# Nanobody variants against a polymerase beta nucleotidyltransferase domain

The target was a polymerase beta nucleotidyltransferase domain-containing protein from the Bacteroidota/Chlorobiota group.

Target sequence: MSDPYASYRATMRRRGEQARREQERRRRRARTTARRVAAYLRRTYGADRVVLFGSIAGEEIPLGPRSDIDLAVWGLDAADYFEAVARVQDEAAPFPVDLVRIEQCPESLRNVIQREGREL

Starting nanobody (numbered sequentially along the chain): QVQLVESGGGLVQAGGSLRLSCAASGFTISDYITGWYRQAPGKQRELVAAILSDGSTIYADFVEGRFTISRGNAKNTVYLQMNSLSVEDTAVYYCATIGISYDEGRYTYWGQGTQVTVSS

Backbone model:
Amino acid sequence: MSDPYASYRATMRRRGEQARREQERRRRRARTTARRVAAYLRRTYGADRVVLFGSIAGEEIPLGPRSDIDLAVWGLDAADYFEAVARVQDEAAPFPVDLVRIEQCPESLRNVIQREGREL
Amino acid sequence: QVQLVESGGGLVQAGGSLRLSCAASGFTISDYITGWYRQAPGKQRELVAAILSDGSTIYADFVEGRFTISRGNAKNTVYLQMNSLSVEDTAVYYCATIGISYDEGRYTYWGQGTQVTVSS
């Protein structure tokens, strides 16, 4: 007599492993995209440093379907910032991007960036 | 939940006017920076205008005095008055708010966009 719960549990394990592999692939694509955006910011806007933070930077945080690439940037001129916000969306498609100038970011967010950030 | 809803787009003759609205819910819009951006088919998304928390404004060069960004605090809404429209102004117009607390993993929130079509 077969155990129907054993078959169900095997199916759920396979689905879980497939989901983990898909998250790993998405994180890799997002990180590759983040490096491309960082190079774009340095090339086009003369940025000094770009740091990845948030869920894409970490290994432990599960990614949602709409997880943003979160970037902190040093040396982006304030006059260029609002244009750069638009341009990085196009550069990073289909990944959404949040772009933060470190020179004007809230203290609490600056602390997160320093603690969890990954230089690009 | 933070939400931005654009409205006021439509079809208009060249030389005409439209007023776009960006209604905010879940936060007080005057505490943050709000920008209007646009994207024509095959083109990069670009800044049109921004209004900062202190009420100061920034306009893209192509606006040439034709558009006015303003804020209605009682209605928690940012407006874009567009006058002397030309065919080159045809685009999807997006509202974005920048600098909201790092809640839900986002620093920038985008609306869904409203279509503006200028016929010659």

All structures and binding outcomes here rest on computed predictions rather than measurements.

## CDR1 at the target helix

The first mutant carried I33→M in CDR1, where isoleucine had rested against F82 on a target helix. It was predicted to outperform the starting nanobody in binding by a wide margin and became the current lead. Methionine also met target F82, while binder Y107 stopped packing against target D98. The flexible side chain may have fitted the aromatic ring better, although the contacts did not explain so large a gain.

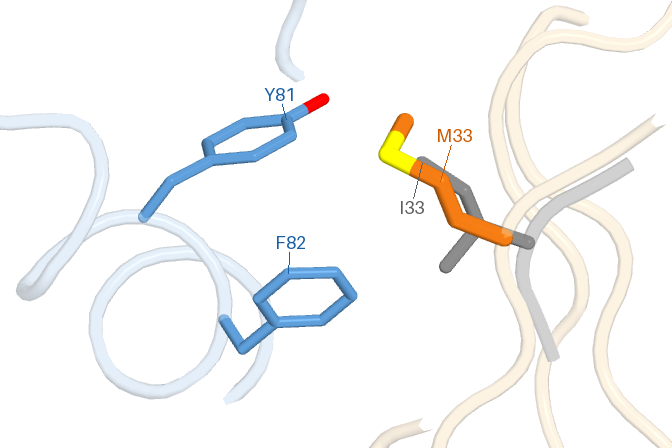
The I33→M edit beside target Y81 and F82, with the old side chain in gray, the new one in orange and target residues in blue. Dashes in these pictures mark polar contacts in a single prediction; the text follows the consensus of the predictions, so the two can differ.

## CDR3 at target Y81, F82 and V85

The edit I98→Y replaced a CDR3 isoleucine that touched target Y81 and F82. Introducing it decreased predicted affinity relative to the current lead. Tyrosine kept both contacts and reached target V85. In the binder framework, however, Q44 switched its hydrogen bond from target R87 to D90, and R45 lost contact with target A86. The hydroxyl may have been hard to accommodate on this hydrophobic patch.

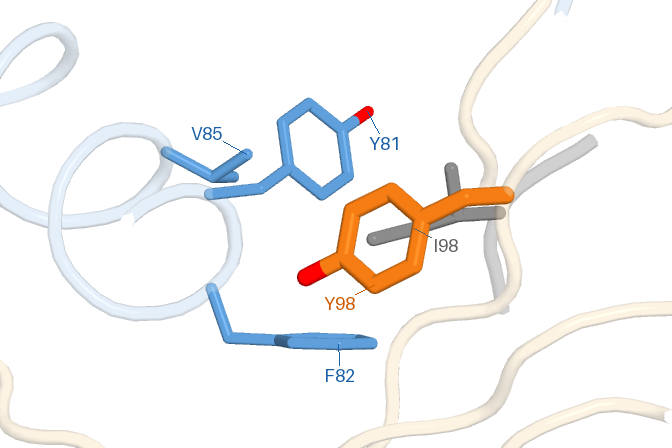
The I98→Y edit with target Y81, F82 and V85.

With I98→W, a larger ring system replaced the same isoleucine against target Y81 and F82. This seemed to hurt modelled binding. Tryptophan contacted target Y81, F82 and V85 and hydrogen-bonded to Y81, but the framework rearranged much as it had with tyrosine. The indole's bulk or its polar nitrogen may have outweighed the added contacts.

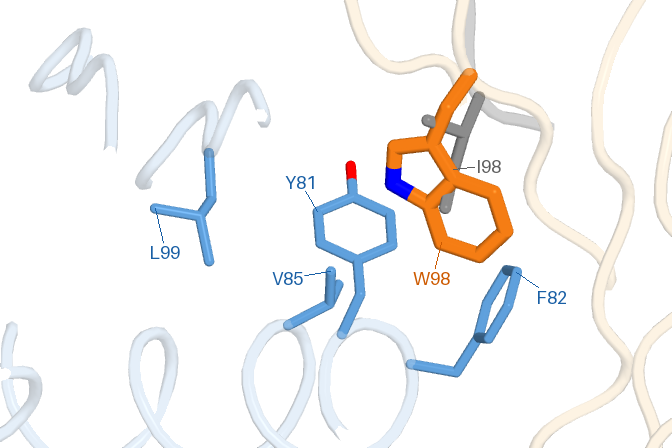
The I98→W edit with target Y81, F82, V85 and L99.

The I98→V mutant trimmed one carbon from the side chain facing target Y81 and F82. Predicted target engagement was reduced relative to the current lead. Valine touched target Y81 and V85 but not F82, and binder T108 lost a hydrogen bond to target D98. Valine probably filled the space against the helix less completely.

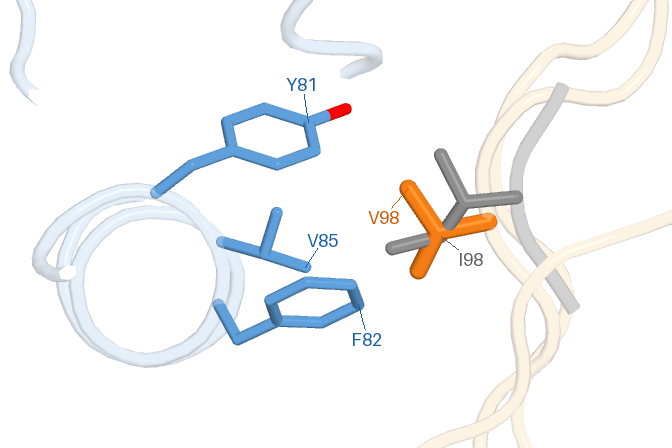
The I98→V edit with target Y81, F82 and V85.

The edit I98→T put a small, hydroxyl-bearing residue where isoleucine had met target Y81 and F82. This mutant fell far short of the current lead in computed binding. Threonine retained only the contact with target Y81. Because threonine is close to valine in shape, the steeper loss suggested a penalty for polarity on top of that for small size.

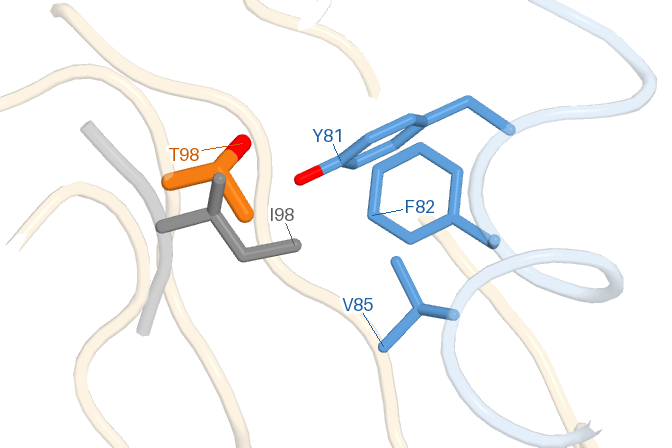
The I98→T edit beside target Y81, F82 and V85.

## CDR3 around target D98 and the adjacent helix

The edit T108→L replaced a CDR3 threonine that hydrogen-bonded to D98, on a target strand, through both backbone and side chain. Introducing it sharply decreased predicted affinity. Leucine kept the backbone bond, gave up the side-chain bond and touched target V85. Threonine branches at its β-carbon, which favors an extended backbone, so leucine may have supported the local conformation less well.

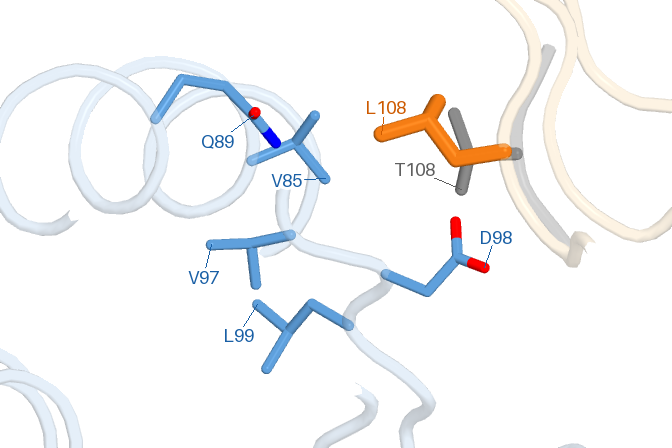
The T108→L edit with target V85, Q89, V97, D98 and L99.

In G105→S, serine replaced a CDR3 glycine that only grazed target D68, D70 and D98. The edit appeared to weaken modelled binding. Serine found no consistent partner. Binder W110 gained contact with target A86, but packing was lost between binder Q44 and target D90 and between binder Y107 and target L109. Glycine may have allowed a loop shape that serine disfavored.

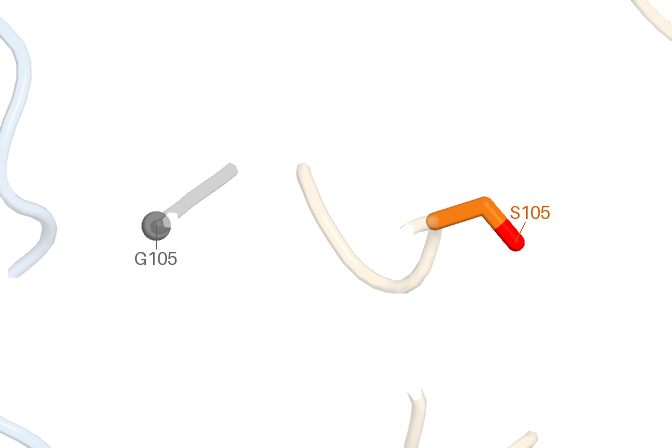
The G105→S edit, with the previous binder superimposed on the new pose and no target residue near enough to draw.

The I98→K mutant placed a positive charge where isoleucine had contacted target Y81 and F82. Computed target engagement dropped far below that of the current lead. The nanobody could not be placed reliably on the target, leaving no contacts to interpret. The cost of burying a charge against aromatic side chains was a plausible cause.

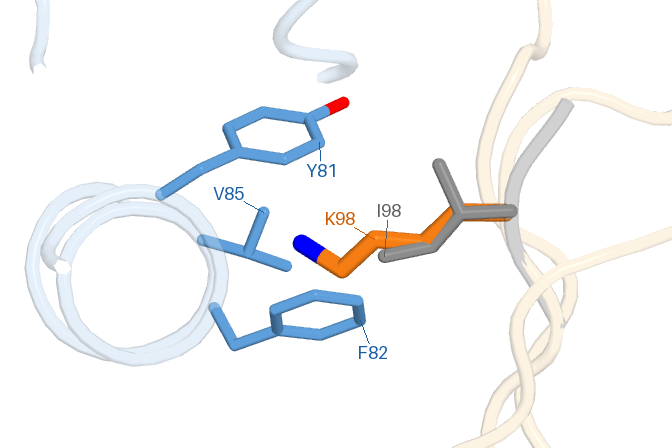
The I98→K mutant superimposed on the earlier design's pose, with target Y81, F82 and V85.

The edit G105→H added an imidazole ring where glycine had lain at the fringe of target D68, D70 and D98. This mutant was predicted to underperform the current lead in binding. Histidine merely brushed target D98, against which binder Y107 now packed. The side chain probably restricted the loop while offering little in return.

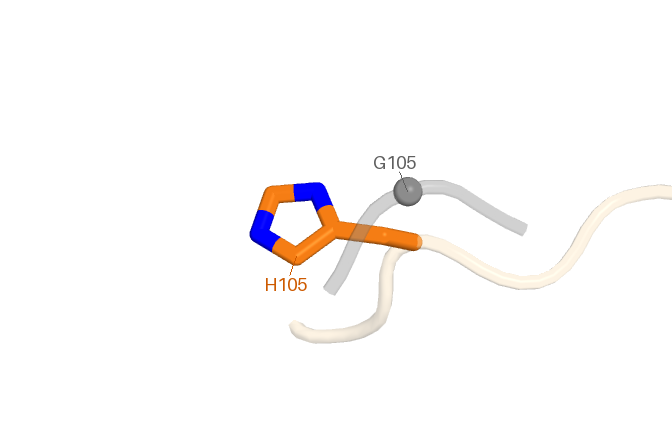
The G105→H edit, with no target residue close enough to appear.

With G105→A, the same glycine, in marginal contact with the three target aspartates, gained only a methyl group. Introducing it lowered predicted affinity. Alanine made no lasting contact. Despite some new packing elsewhere, binder R106 lost its salt bridge to target D68, and binder Y107 lost its backbone hydrogen bond to target D98. Losses with three different side chains suggested that the loop relied on glycine's backbone freedom.

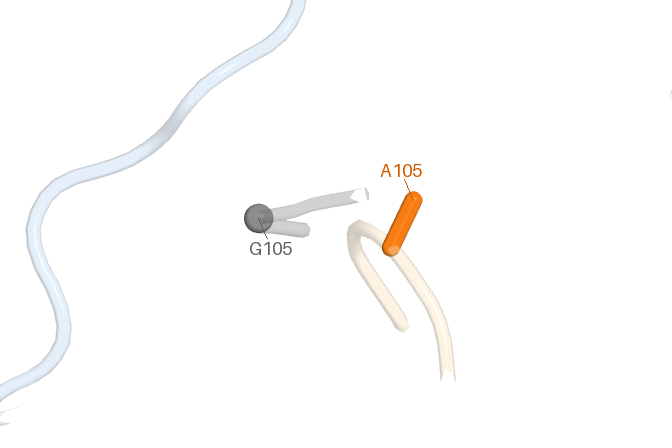
The G105→A edit, with the previous binder overlaid on the new pose and no target residue within drawing range.

The edit I98→E substituted a negatively charged residue for the isoleucine lying against target Y81 and F82. It seemed to hurt modelled binding severely. As with lysine, no trustworthy binding geometry emerged. The shared result pointed to intolerance of either charge on this patch.

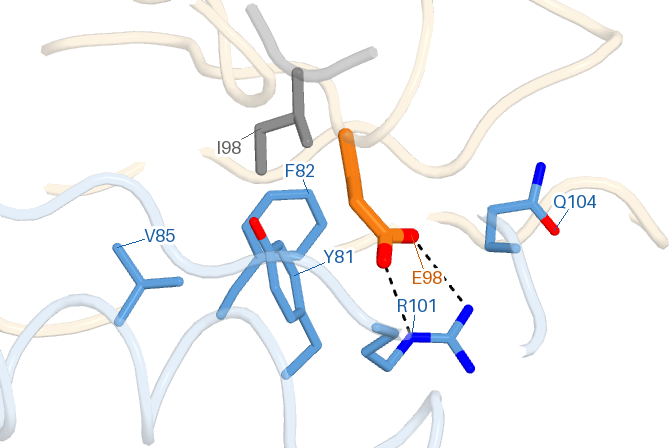
The I98→E edit with target Y81, F82, V85, R101 and Q104.

In I98→F, a phenyl ring replaced the isoleucine touching target Y81 and F82. Predicted target engagement improved, and this mutant, carrying M33 and F98, became the current lead. Phenylalanine contacted target Y81, F82 and V85. Binder M33, Y37 and I58 gained contacts with target Q104, V85 and A78, respectively, although binder Q44 stopped packing against target R87. Tyrosine and tryptophan had reached the same three helix residues, so the advantage probably lay in filling the space with an entirely nonpolar ring.

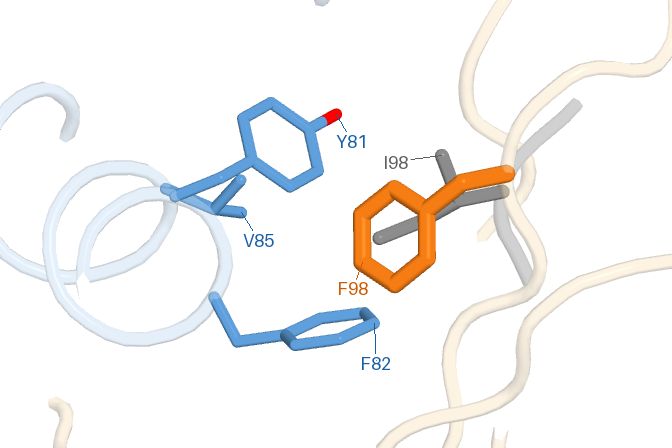
The I98→F edit with target Y81, F82 and V85.

## CDR3 along the target strand and following loop

The G99→L mutant altered a CDR3 glycine that had only faint contact with target P106. It roughly matched the current lead in predicted binding and was not carried forward. Leucine lay against target V100 and Q104, while binder Y107 gained contact with target F53 but lost its hydrogen bond to the backbone of target Q104. These gains and losses may have cancelled out.

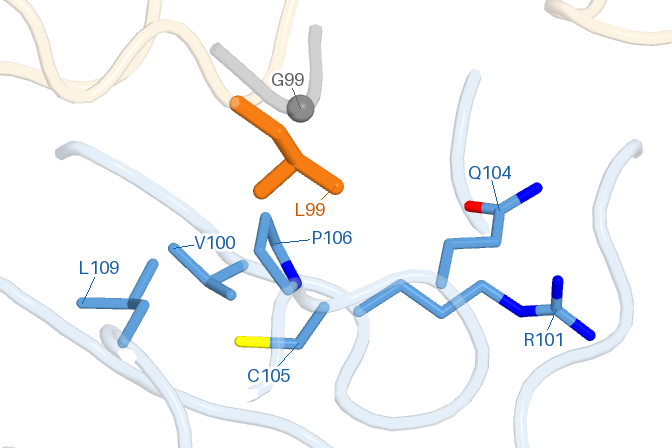
The G99→L edit with target V100, R101, Q104, C105, P106 and L109.

The edit Y107→G removed a CDR3 side chain that rested on target L99, V100 and L109 and hydrogen-bonded to the backbone of target Q104. Introducing it decreased computed affinity. Only the position's backbone hydrogen bond to target D98 survived. The ring had probably contributed by covering hydrophobic surface, which a backbone bond could not do.

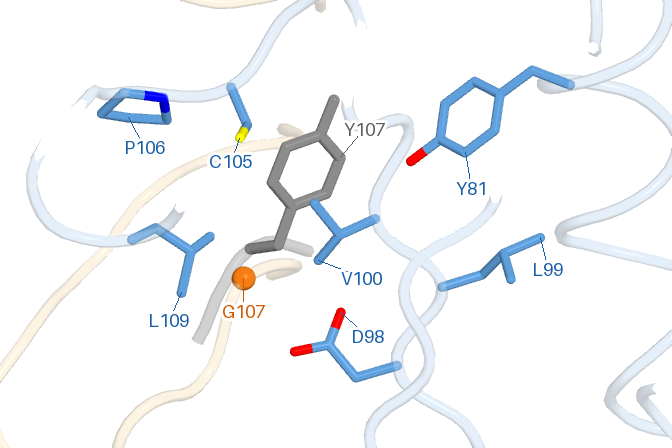
The Y107→G edit with target residues including D98, L99, V100 and L109.

With T108→Y, an aromatic residue replaced the threonine whose backbone and side chain bonded to target D98. This appeared to do substantial harm to modelled binding. Tyrosine touched target V85, D98 and L99 and hydrogen-bonded to target Q89 and the backbones of V97 and L99. However, both bonds to target D98 disappeared, and binder Y37 and I58 lost contact with target V85 and A78, respectively. The bulky ring may have made its contacts at the expense of the backbone pairing.

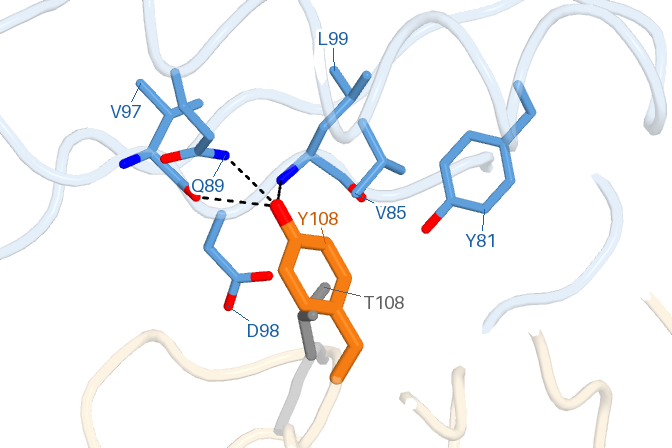
The T108→Y edit with target Y81, V85, Q89, V97, D98 and L99.

The edit T108→I exchanged that threonine, a hydrogen-bond partner of target D98, for an aliphatic residue. Predicted target engagement improved, and the mutant became the current lead, with I108 joining M33 and F98. Isoleucine kept the backbone bond to target D98 and settled against target V85 and L99, so the side-chain hydrogen bond appeared dispensable. Unlike leucine and tyrosine, isoleucine shares threonine's β-branch, which may have preserved the backbone shape while adding hydrophobic contact. Leucine had been tested before F98 was present, however, so that comparison was imperfect.

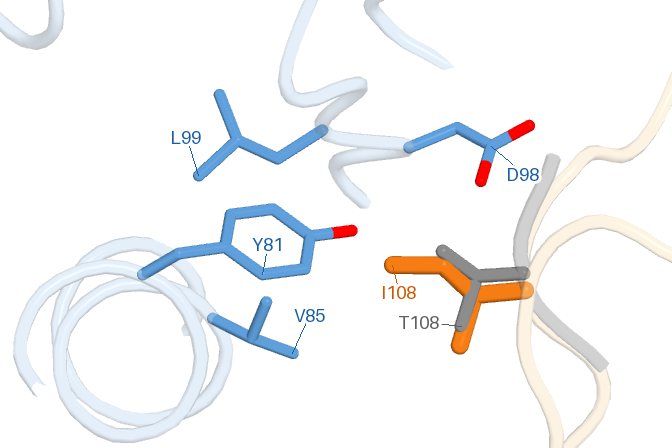
The T108→I edit with target Y81, V85, D98 and L99.

The G99→R mutant put a long, charged side chain at the glycine that skimmed target P106. It was predicted to bind far more weakly than the current lead and was not retained. Arginine formed no stable target contact. Binder R45 and Y107 gained interactions, but binder I58 lost contact with target A78 and A79. Since leucine had been tolerated here in the previous lead, arginine's charge or length was a likelier cause than the loss of glycine.

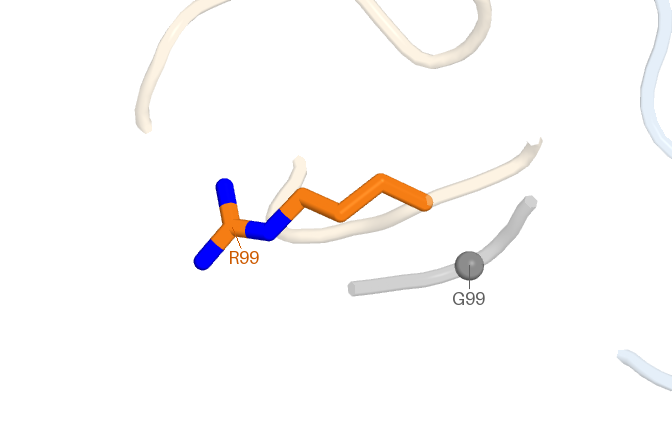
The G99→R edit, with no target residue near enough to be drawn.

## The interface as a whole

The best design combined I33→M, I98→F and T108→I. Its interface was modelled with confidence, and it was predicted to bind far better than the starting nanobody.

Final sequence: QVQLVESGGGLVQAGGSLRLSCAASGFTISDYMTGWYRQAPGKQRELVAAILSDGSTIYADFVEGRFTISRGNAKNTVYLQMNSLSVEDTAVYYCATFGISYDEGRYIYWGQGTQVTVSS

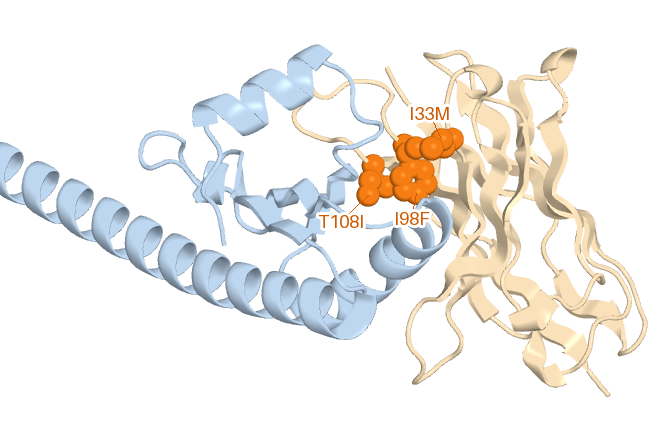
The whole final complex, with the target in pale blue, the binder in pale orange and side chains that differ from the start as orange spheres.

The predictions favored hydrophobic coverage of the target helix around Y81, F82 and V85. Binder M33, Y37, L47, A50, L52, I58 and F98 surrounded target F82, while binder F98, I108 and W110 covered target V85. Methionine was preferred to isoleucine at binder position 33, and a nonpolar phenyl ring did best at 98.

Along the target strand, the favored binder kept backbone hydrogen bonds from positions 107 and 108 to target D98, with an aromatic side chain at 107 and a β-branched hydrophobic one at 108. Binder Y102 lay against target F53 and L109, and binder R106 formed a salt bridge with target D68, although neither binder position was varied.

In the binder, the predictions argued against small, polar or charged residues at 98, including rings bearing polar groups, and against leucine or tyrosine at 108, arginine at 99 and replacement of G105. Added contacts alone did not ensure better predicted binding: the favored side chains were nonpolar ones that fitted while leaving the backbone pairing intact.